# Side-chain substitutions at a nanobody interface with acyl-coenzyme A thioesterase 13

A helix-borne tyrosine, offering both an aromatic face and a hydroxyl, distinguishes this site on acyl-coenzyme A thioesterase 13 isoform X2 from Schizophora flies. The binder is a nanobody. All structures and binding effects described here come from computation, and none has been checked by experiment.

Target sequence: MFKVTGGGDGRCIGEFRVAKSHLNAAGTLHGGFIATIVDHVTSYALMSTDSHPGTSVDLRVSYMSPAKESDDVIVDATTLKVGKSLAFIDCVLRKKSDGTIIAKGGQTKYVNFKK

Starting nanobody: QVQLQESGGGLVQAGGSLRLSCAASGSLSDAVAAGWYRQAPGKQRELVAAIGDTSPFLYANSVKGRFTISRDNAANTVYLQMNSLKPEDTAVYYCNVELLGRGYYIAEYWGQGTQVTVSS

Numbering is sequential along each chain rather than by an antibody scheme. Substitutions are always in the binder, and each variant is compared with the parent sequence, the best design up to that point.

## CDR3 beside target Phe33

The first variant is Ser29→Leu/Tyr104→Trp. In CDR1, Ser29 makes a backbone hydrogen bond to target Lys3. In CDR3, Tyr104 lies against target His30, Gly32 and Phe33, with a backbone hydrogen bond to Thr36. The pair likely favors complex formation and is carried forward. Leu29 keeps the Lys3 bond, while Trp104 keeps the packing and trades the Thr36 bond for one to the Ser21 backbone. The indole may suit this surface, although its effect is not isolated.

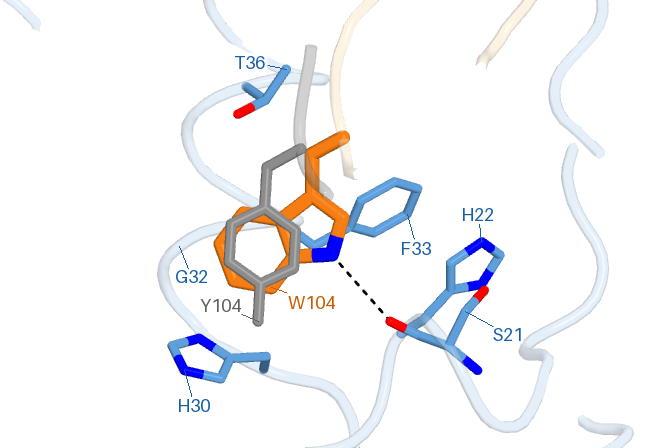
Tyr104→Trp near target Ser21, His30, Phe33 and Thr36, with the old side chain gray, the new one orange and the target blue. Dashes in these pictures mark polar contacts in a single prediction; the text follows the consensus of the predictions, so the two can differ.

## The surface around target Tyr44

In Ala33→Ile/Leu58→Phe/Glu98→His, Ala33 (CDR1) starts against target Tyr44, Leu58 (CDR2) against Met47 and Ser48, and Glu98 (CDR3) hydrogen-bonded to His40 and Tyr44. With these in place the binder is predicted to bind better, and all three are kept. The pose shifts: Ile33 reaches Val4 as well as Tyr44, Phe58 covers Ser48 and Asp50, and His98 retains the Tyr44 bond. Added nonpolar packing may outweigh the loss of hydrogen bonds to Lys3, Val4 and His40.

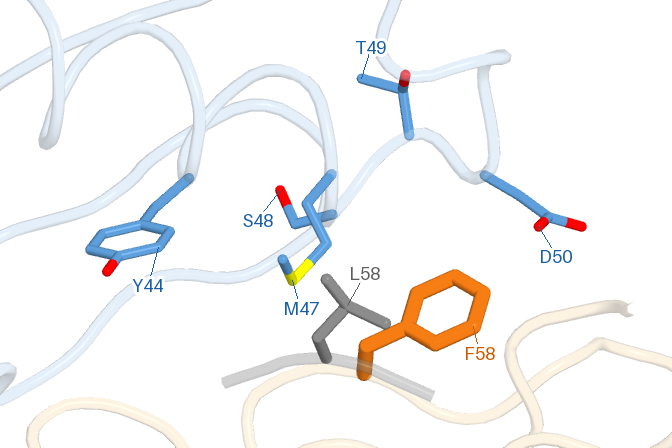
Leu58→Phe beside target Met47, Ser48 and Asp50.

Ile33→Phe/Ile106→Lys replaces the isoleucines resting on target Val4 and Tyr44 and, in CDR3, on His40. Predicted affinity falls below that of the parent sequence. The binder's Phe33 touches only Met47, while Lys106 stays on His40. The ring may be unable to sit where the compact isoleucine does, though the added charge could also contribute.

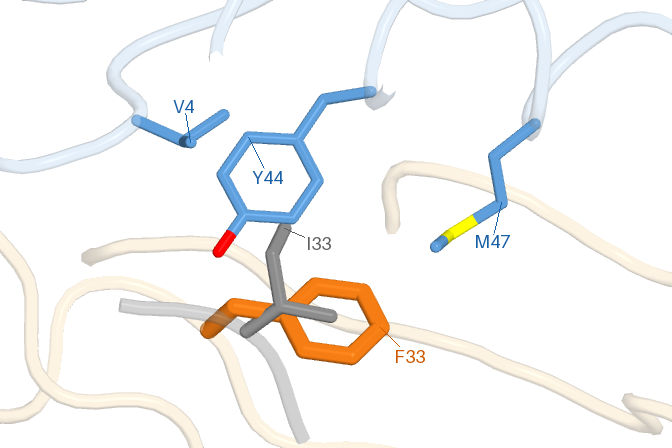
Ile33→Phe with target Val4, Tyr44 and Met47.

Val32→Ile/Tyr105→Arg alters a CDR1 residue lying on target Phe2 and Tyr44 and a CDR3 residue with no stable contact. The modeled interaction is essentially unchanged, and the parent sequence stays. Ile32 meets the same two rings and Arg105 finds no partner, so the extra methyl group and charge appear to be simply tolerated.

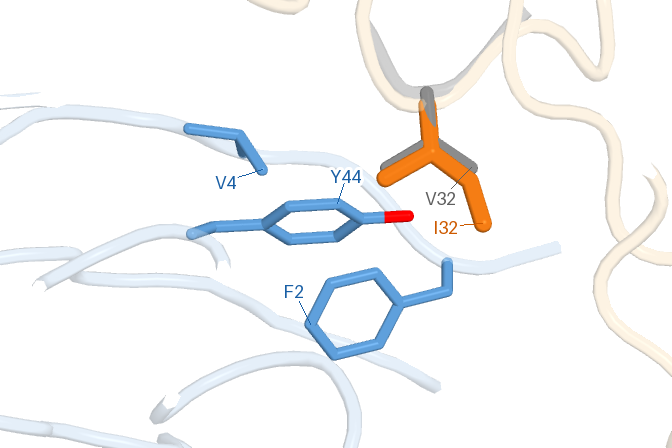
Val32→Ile among target Phe2, Val4 and Tyr44.

In Leu29→Ile/Ile33→Pro/Phe57→Asn/Phe58→Thr, Leu29 only grazes target Met1, Ile33 sits on Val4 and Tyr44, and the two CDR2 rings together span Gly8, Met47, Ser48 and Asp50. The computed change in binding is a large decrease. No reliable pose emerges, so new contacts cannot be assigned. Exchanging both rings for small polar groups probably removes much buried surface, and proline may distort CDR1.

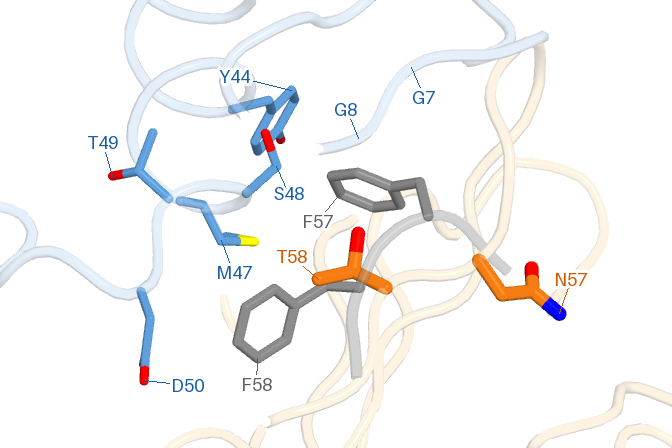
Phe57→Asn/Phe58→Thr laid onto the earlier pose, near target Gly8, Met47, Ser48 and Asp50.

## Target Phe33 and the neighboring helical surface

Val32→Ile/Trp104→Leu/Tyr105→Arg/Ala107→Val revisits Val32, on target Phe2 and Tyr44, and Trp104, on Ser21, His30, Gly32 and Phe33. Neither Tyr105 nor Ala107 has a lasting contact. The set likely favors association and becomes the parent sequence. Leu104 settles against His22 and Phe33, while binder Leu100 gains target Phe33 and Ile106 gains Thr36. Since the substitutions at 32 and 105 were neutral together, the benefit probably involves Leu104 or the noncontacting Val107. A smaller residue at 104 may let its neighbors approach the target.

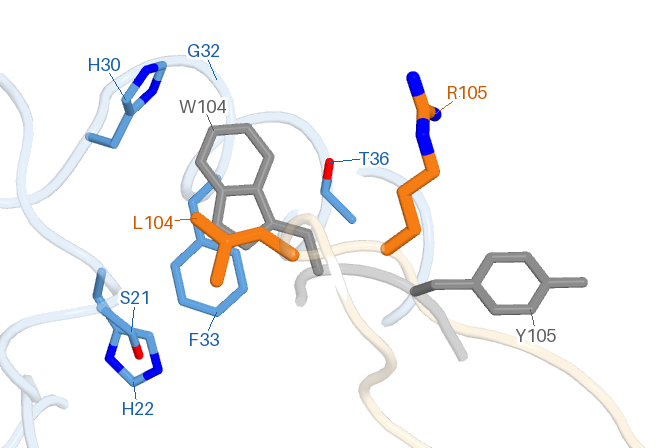
Trp104→Leu/Tyr105→Arg near target Ser21, His22, Phe33 and Thr36.

Phe58→Leu/Leu100→Trp changes the ring over target Ser48 and Asp50 and the CDR3 leucine on Phe33. This variant is expected to bind far worse. Leu58 keeps the same partners and Trp100 spreads across Phe2, Phe33, Ile37 and His40, but Leu104 loses His22 and Ile106 loses Thr36. The indole may win its contacts by displacing the rest of the loop.

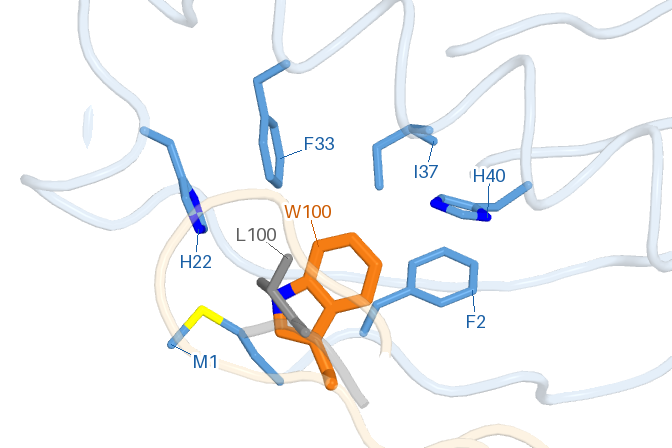
Leu100→Trp among target Phe2, Phe33, Ile37 and His40.

Ile33→Arg/Ala50→Pro/Phe58→Tyr/Leu100→Arg involves Ile33, now on target Val4, Tyr44 and Met47; Ala50, at the edge of Met47; Phe58, on Ser48 and Asp50; and Leu100, on Phe33. Expected affinity stands far below that of the parent sequence, and the complex cannot be modeled with confidence. Two charges on largely nonpolar patches are a plausible cause, as is a proline at the base of CDR2.

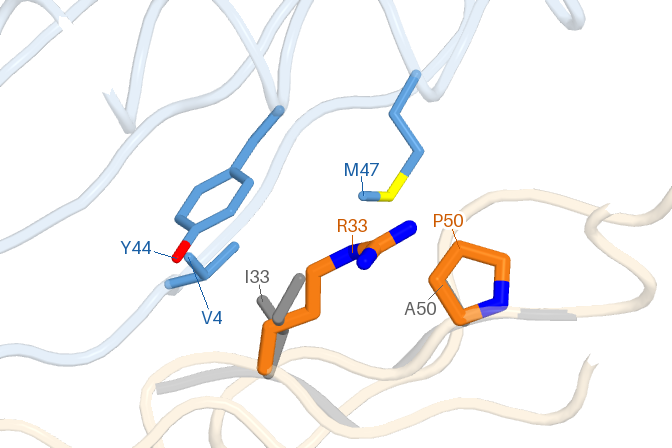
Ile33→Arg/Ala50→Pro laid onto the earlier pose, beside target Val4, Tyr44 and Met47.

In Ile33→Leu/Phe57→Gln/Leu100→Val, the outgoing residues contact target Val4, Tyr44 and Met47 (Ile33), Met47 and Ser48 (Phe57), and Phe33 (Leu100). The combination weakens the predicted interaction. Leu33 and Val100 keep their partners, but Gln57 moves to Val4 and Gly6, bonding to the Gly6 backbone, and Phe58 loses Asp50. The new hydrogen bond may not repay the loss of ring packing.

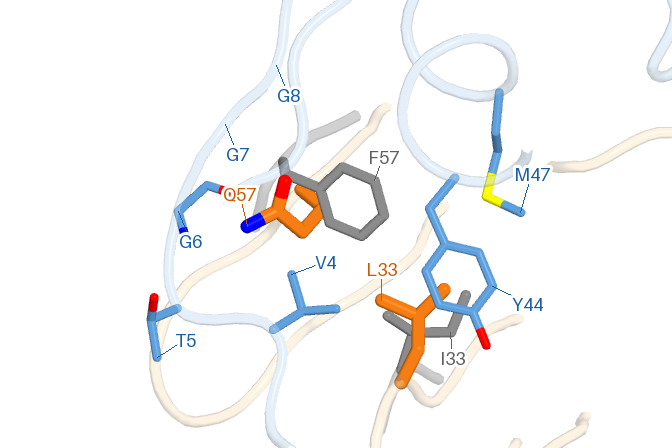
Phe57→Gln/Ile33→Leu with target Val4, Gly6, Tyr44 and Met47.

Asp30→Ala/Ile32→Leu/Phe58→Val/Leu104→Phe replaces residues lying, respectively, on target Met1, on Phe2 and Tyr44, on Ser48 and Asp50, and on His22 and Phe33. Computed binding decreases. Ala30 only brushes the N-terminus, Leu32 keeps both rings, and Val58 reaches Ser48 alone. Phe104 gives up His22 and recovers the contacts of the original tyrosine. Thinner packing at 30 and 58 could matter as much as this rearrangement.

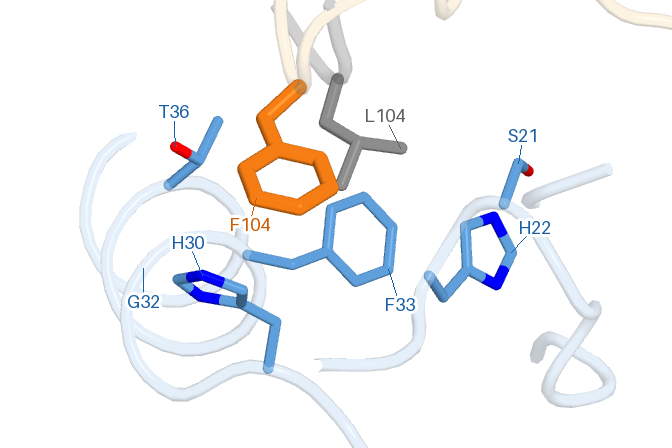
Leu104→Phe near target His22, His30, Gly32, Phe33 and Thr36.

Phe57→Tyr/Leu100→Pro/Leu104→Glu alters the ring on target Met47 and Ser48 and both leucines on Phe33. It likely disfavors complex formation, and strongly. Tyr57 packs widely, including on Cys12 and Ser48, and bonds to the Arg11 and Tyr44 backbones, while Glu104 bonds to Ser21 and His22. Pro100, however, has no steady partner, and Ile106 leaves Thr36. Lost nonpolar cover and the cost of desolvating glutamate may outweigh the new bonds.

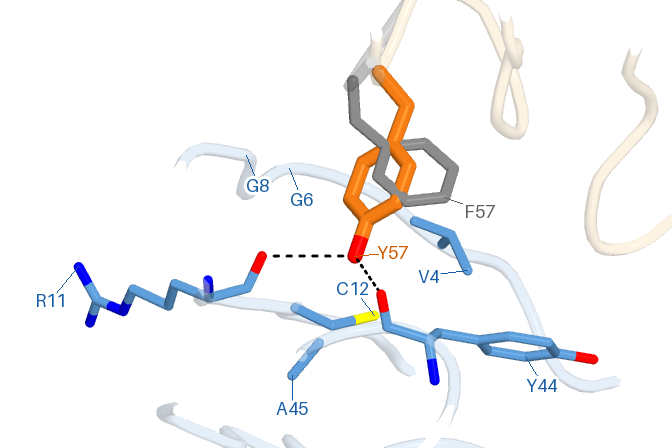
Phe57→Tyr among target Val4, Gly6, Arg11, Cys12 and Tyr44.

In Leu29→Ala/Ile32→Val/Phe58→Gly/Leu104→Gly, Leu29 skims target Met1, Ile32 lies on Phe2 and Tyr44, Phe58 on Ser48 and Asp50, and Leu104 on His22 and Phe33. The resulting binder is expected to bind much worse. Ala29 has no stable contact, Val32 keeps its partners, Gly58 hardly reaches Ser48, and Gly104 makes only a backbone bond to His40. Leu100 and Ile106 also lose Phe33 and Thr36, suggesting that the glycines both remove packing and loosen the loops.

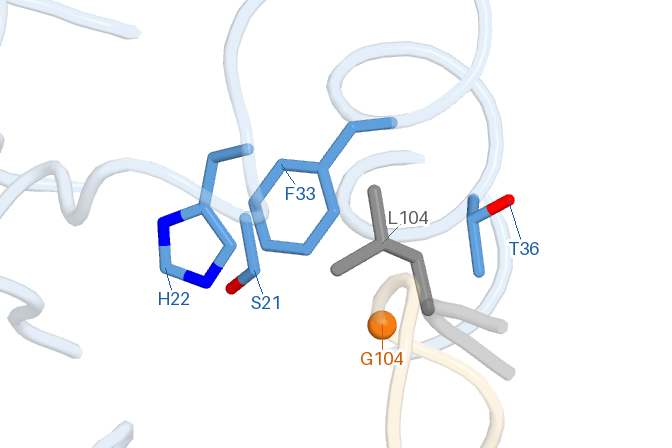
Leu104→Gly beside target Ser21, His22, Phe33 and Thr36.

Leu100→Trp/Leu104→Ile changes only the two leucines on target Phe33, the latter also touching His22. Modeled affinity stands below that of the parent sequence. Trp100 adds Phe2 and Ile37, but Ile104 misses His22 and Ile106 loses Thr36. Both Trp100 variants lose these same two contacts, which supports the idea that the indole crowds CDR3.

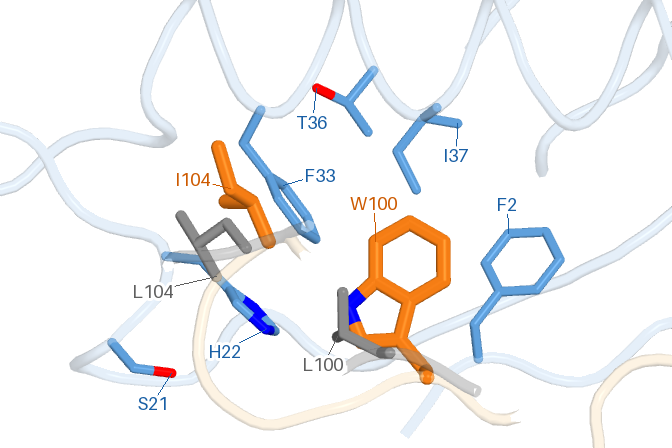
Leu100→Trp/Leu104→Ile with target Phe2, His22, Phe33, Thr36 and Ile37.

## CDR2 between the glycine-rich loop and target Ser48

Ile32→Val/Phe57→Gly trims the residue on target Phe2 and Tyr44 and removes the ring on Met47 and Ser48. The predicted interaction weakens sharply. Val32 keeps its packing and adds a backbone bond to Val4, whereas Gly57 has no lasting contact and Phe58 shifts from Asp50 toward Gly7 and Gly8. As valine and isoleucine appeared interchangeable earlier, the missing ring is the likelier cause.

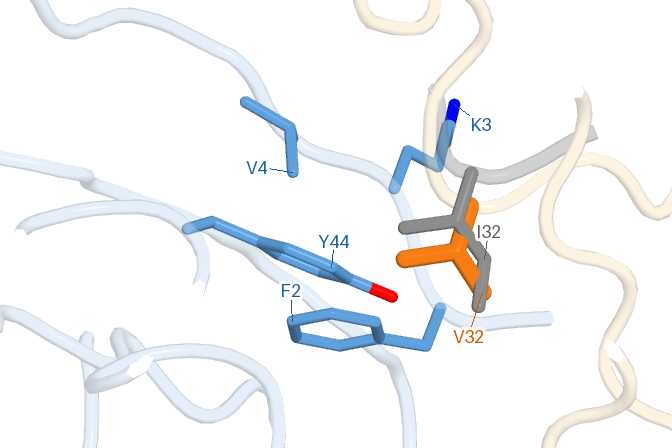
Ile32→Val near target Phe2, Lys3, Val4 and Tyr44.

Gly52→Ser/Phe57→Leu lies wholly in CDR2, where Gly52 just reaches target Val4 and Phe57 covers Met47 and Ser48. Computed binding drops by a large margin. Ser52 presses on Val4, Leu57 touches only Gly7, and binder Asp53 loses its backbone bond to Val4. Serine may push the chains apart, and leucine may be a poor substitute for a flat ring.

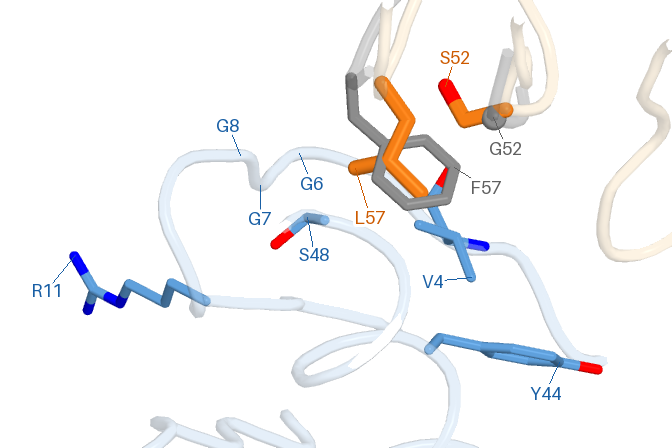
Phe57→Leu/Gly52→Ser with target Val4, Gly7 and Ser48.

Leu29→Ala/Phe57→His pairs the leucine glancing off target Met1 with the same ring on Met47 and Ser48. It likely favors complex formation and is carried forward. Ala29 remains marginal, and Ile33 loses Val4, but His57 packs on Cys12 and Ser48 and hydrogen-bonds to the Tyr44 backbone. Imidazole probably suits this spot by combining a flat ring with a polar group. Tyr57 made a similar bond, but alongside CDR3 substitutions that may have masked any benefit.

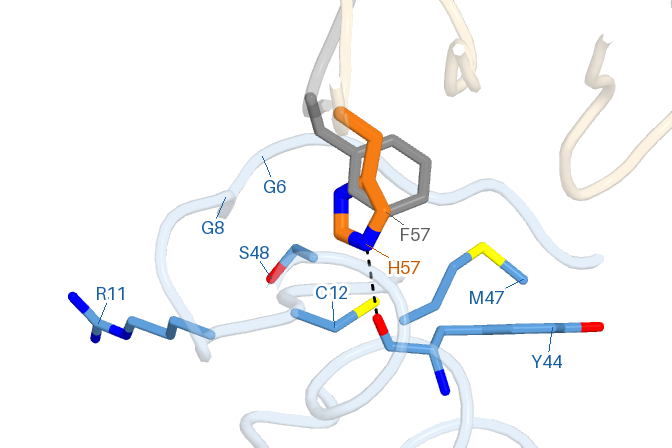
Phe57→His among target Cys12, Tyr44, Met47 and Ser48.

In Ile32→Val/His57→Phe/Phe58→Ile/His98→Glu, Ile32 starts on target Phe2 and Tyr44, His57 on Cys12, Ser48 and the Tyr44 backbone, Phe58 on Ser48 and Thr49, and His98 bonded to Tyr44. With these substitutions the binder is predicted to bind far worse. Val32 and Glu98 preserve their predecessors' contacts, but Phe57 moves to Val4, Gly7 and Tyr44 without a hydrogen bond, Ile58 shifts to Met47 and Ser48, and Ile106 loses Thr36. The altered CDR2 fit may explain much of the loss, though no single cause is isolated.

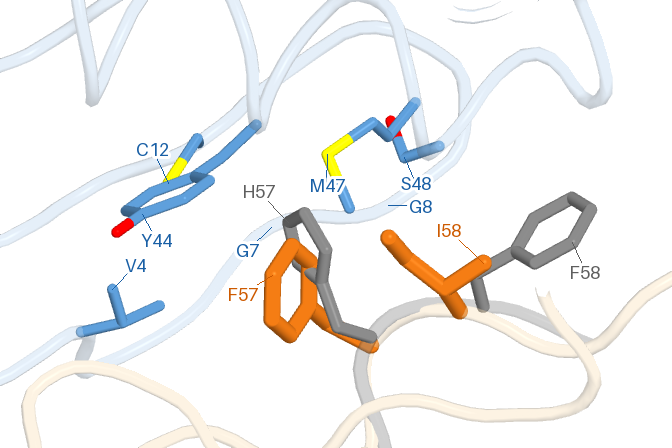
His57→Phe/Phe58→Ile with target Val4, Gly7, Cys12, Tyr44, Met47 and Ser48.

## The interface as a whole

The best design is the Leu29→Ala/Phe57→His variant, which is confidently modeled and predicted to bind far better than the starting nanobody. It differs from the start by Ala29, Ile32, Ile33, His57, Phe58, His98, Leu104, Arg105 and Val107.

Final sequence: QVQLQESGGGLVQAGGSLRLSCAASGSLADAIIAGWYRQAPGKQRELVAAIGDTSPHFYANSVKGRFTISRDNAANTVYLQMNSLKPEDTAVYYCNVHLLGRGLRIVEYWGQGTQVTVSS

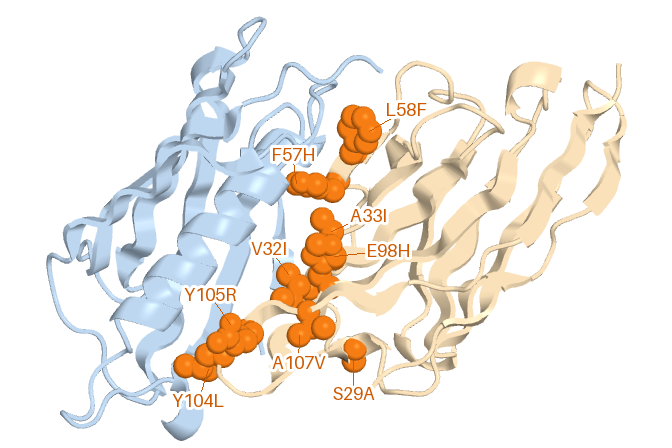
The final complex, with the target pale blue, the binder pale orange and side chains that differ from the start as orange spheres.

The predictions favor surrounding target Tyr44 with compact aliphatic residues, isoleucine or valine at binder position 32 and isoleucine at 33, and with hydrogen-bonding histidines at 57 and 98. Phenylalanine is preferred at 58, over target Ser48. At target Phe33 and His22, they favor leucines at 100 and 104, with Ile106 resting on Thr36 and His40. Binder Asp53, never substituted, keeps a salt bridge to target Lys3 and a backbone bond to Val4.

The models disfavor variants that remove the rings at 57 or 58, put tryptophan at 100, or bring charge, proline or glycine into the nonpolar contacts. Because substitutions were made in groups, these preferences are inferences, but they consistently point to side chains that fit without dislodging their neighbors rather than those that merely touch more of the target.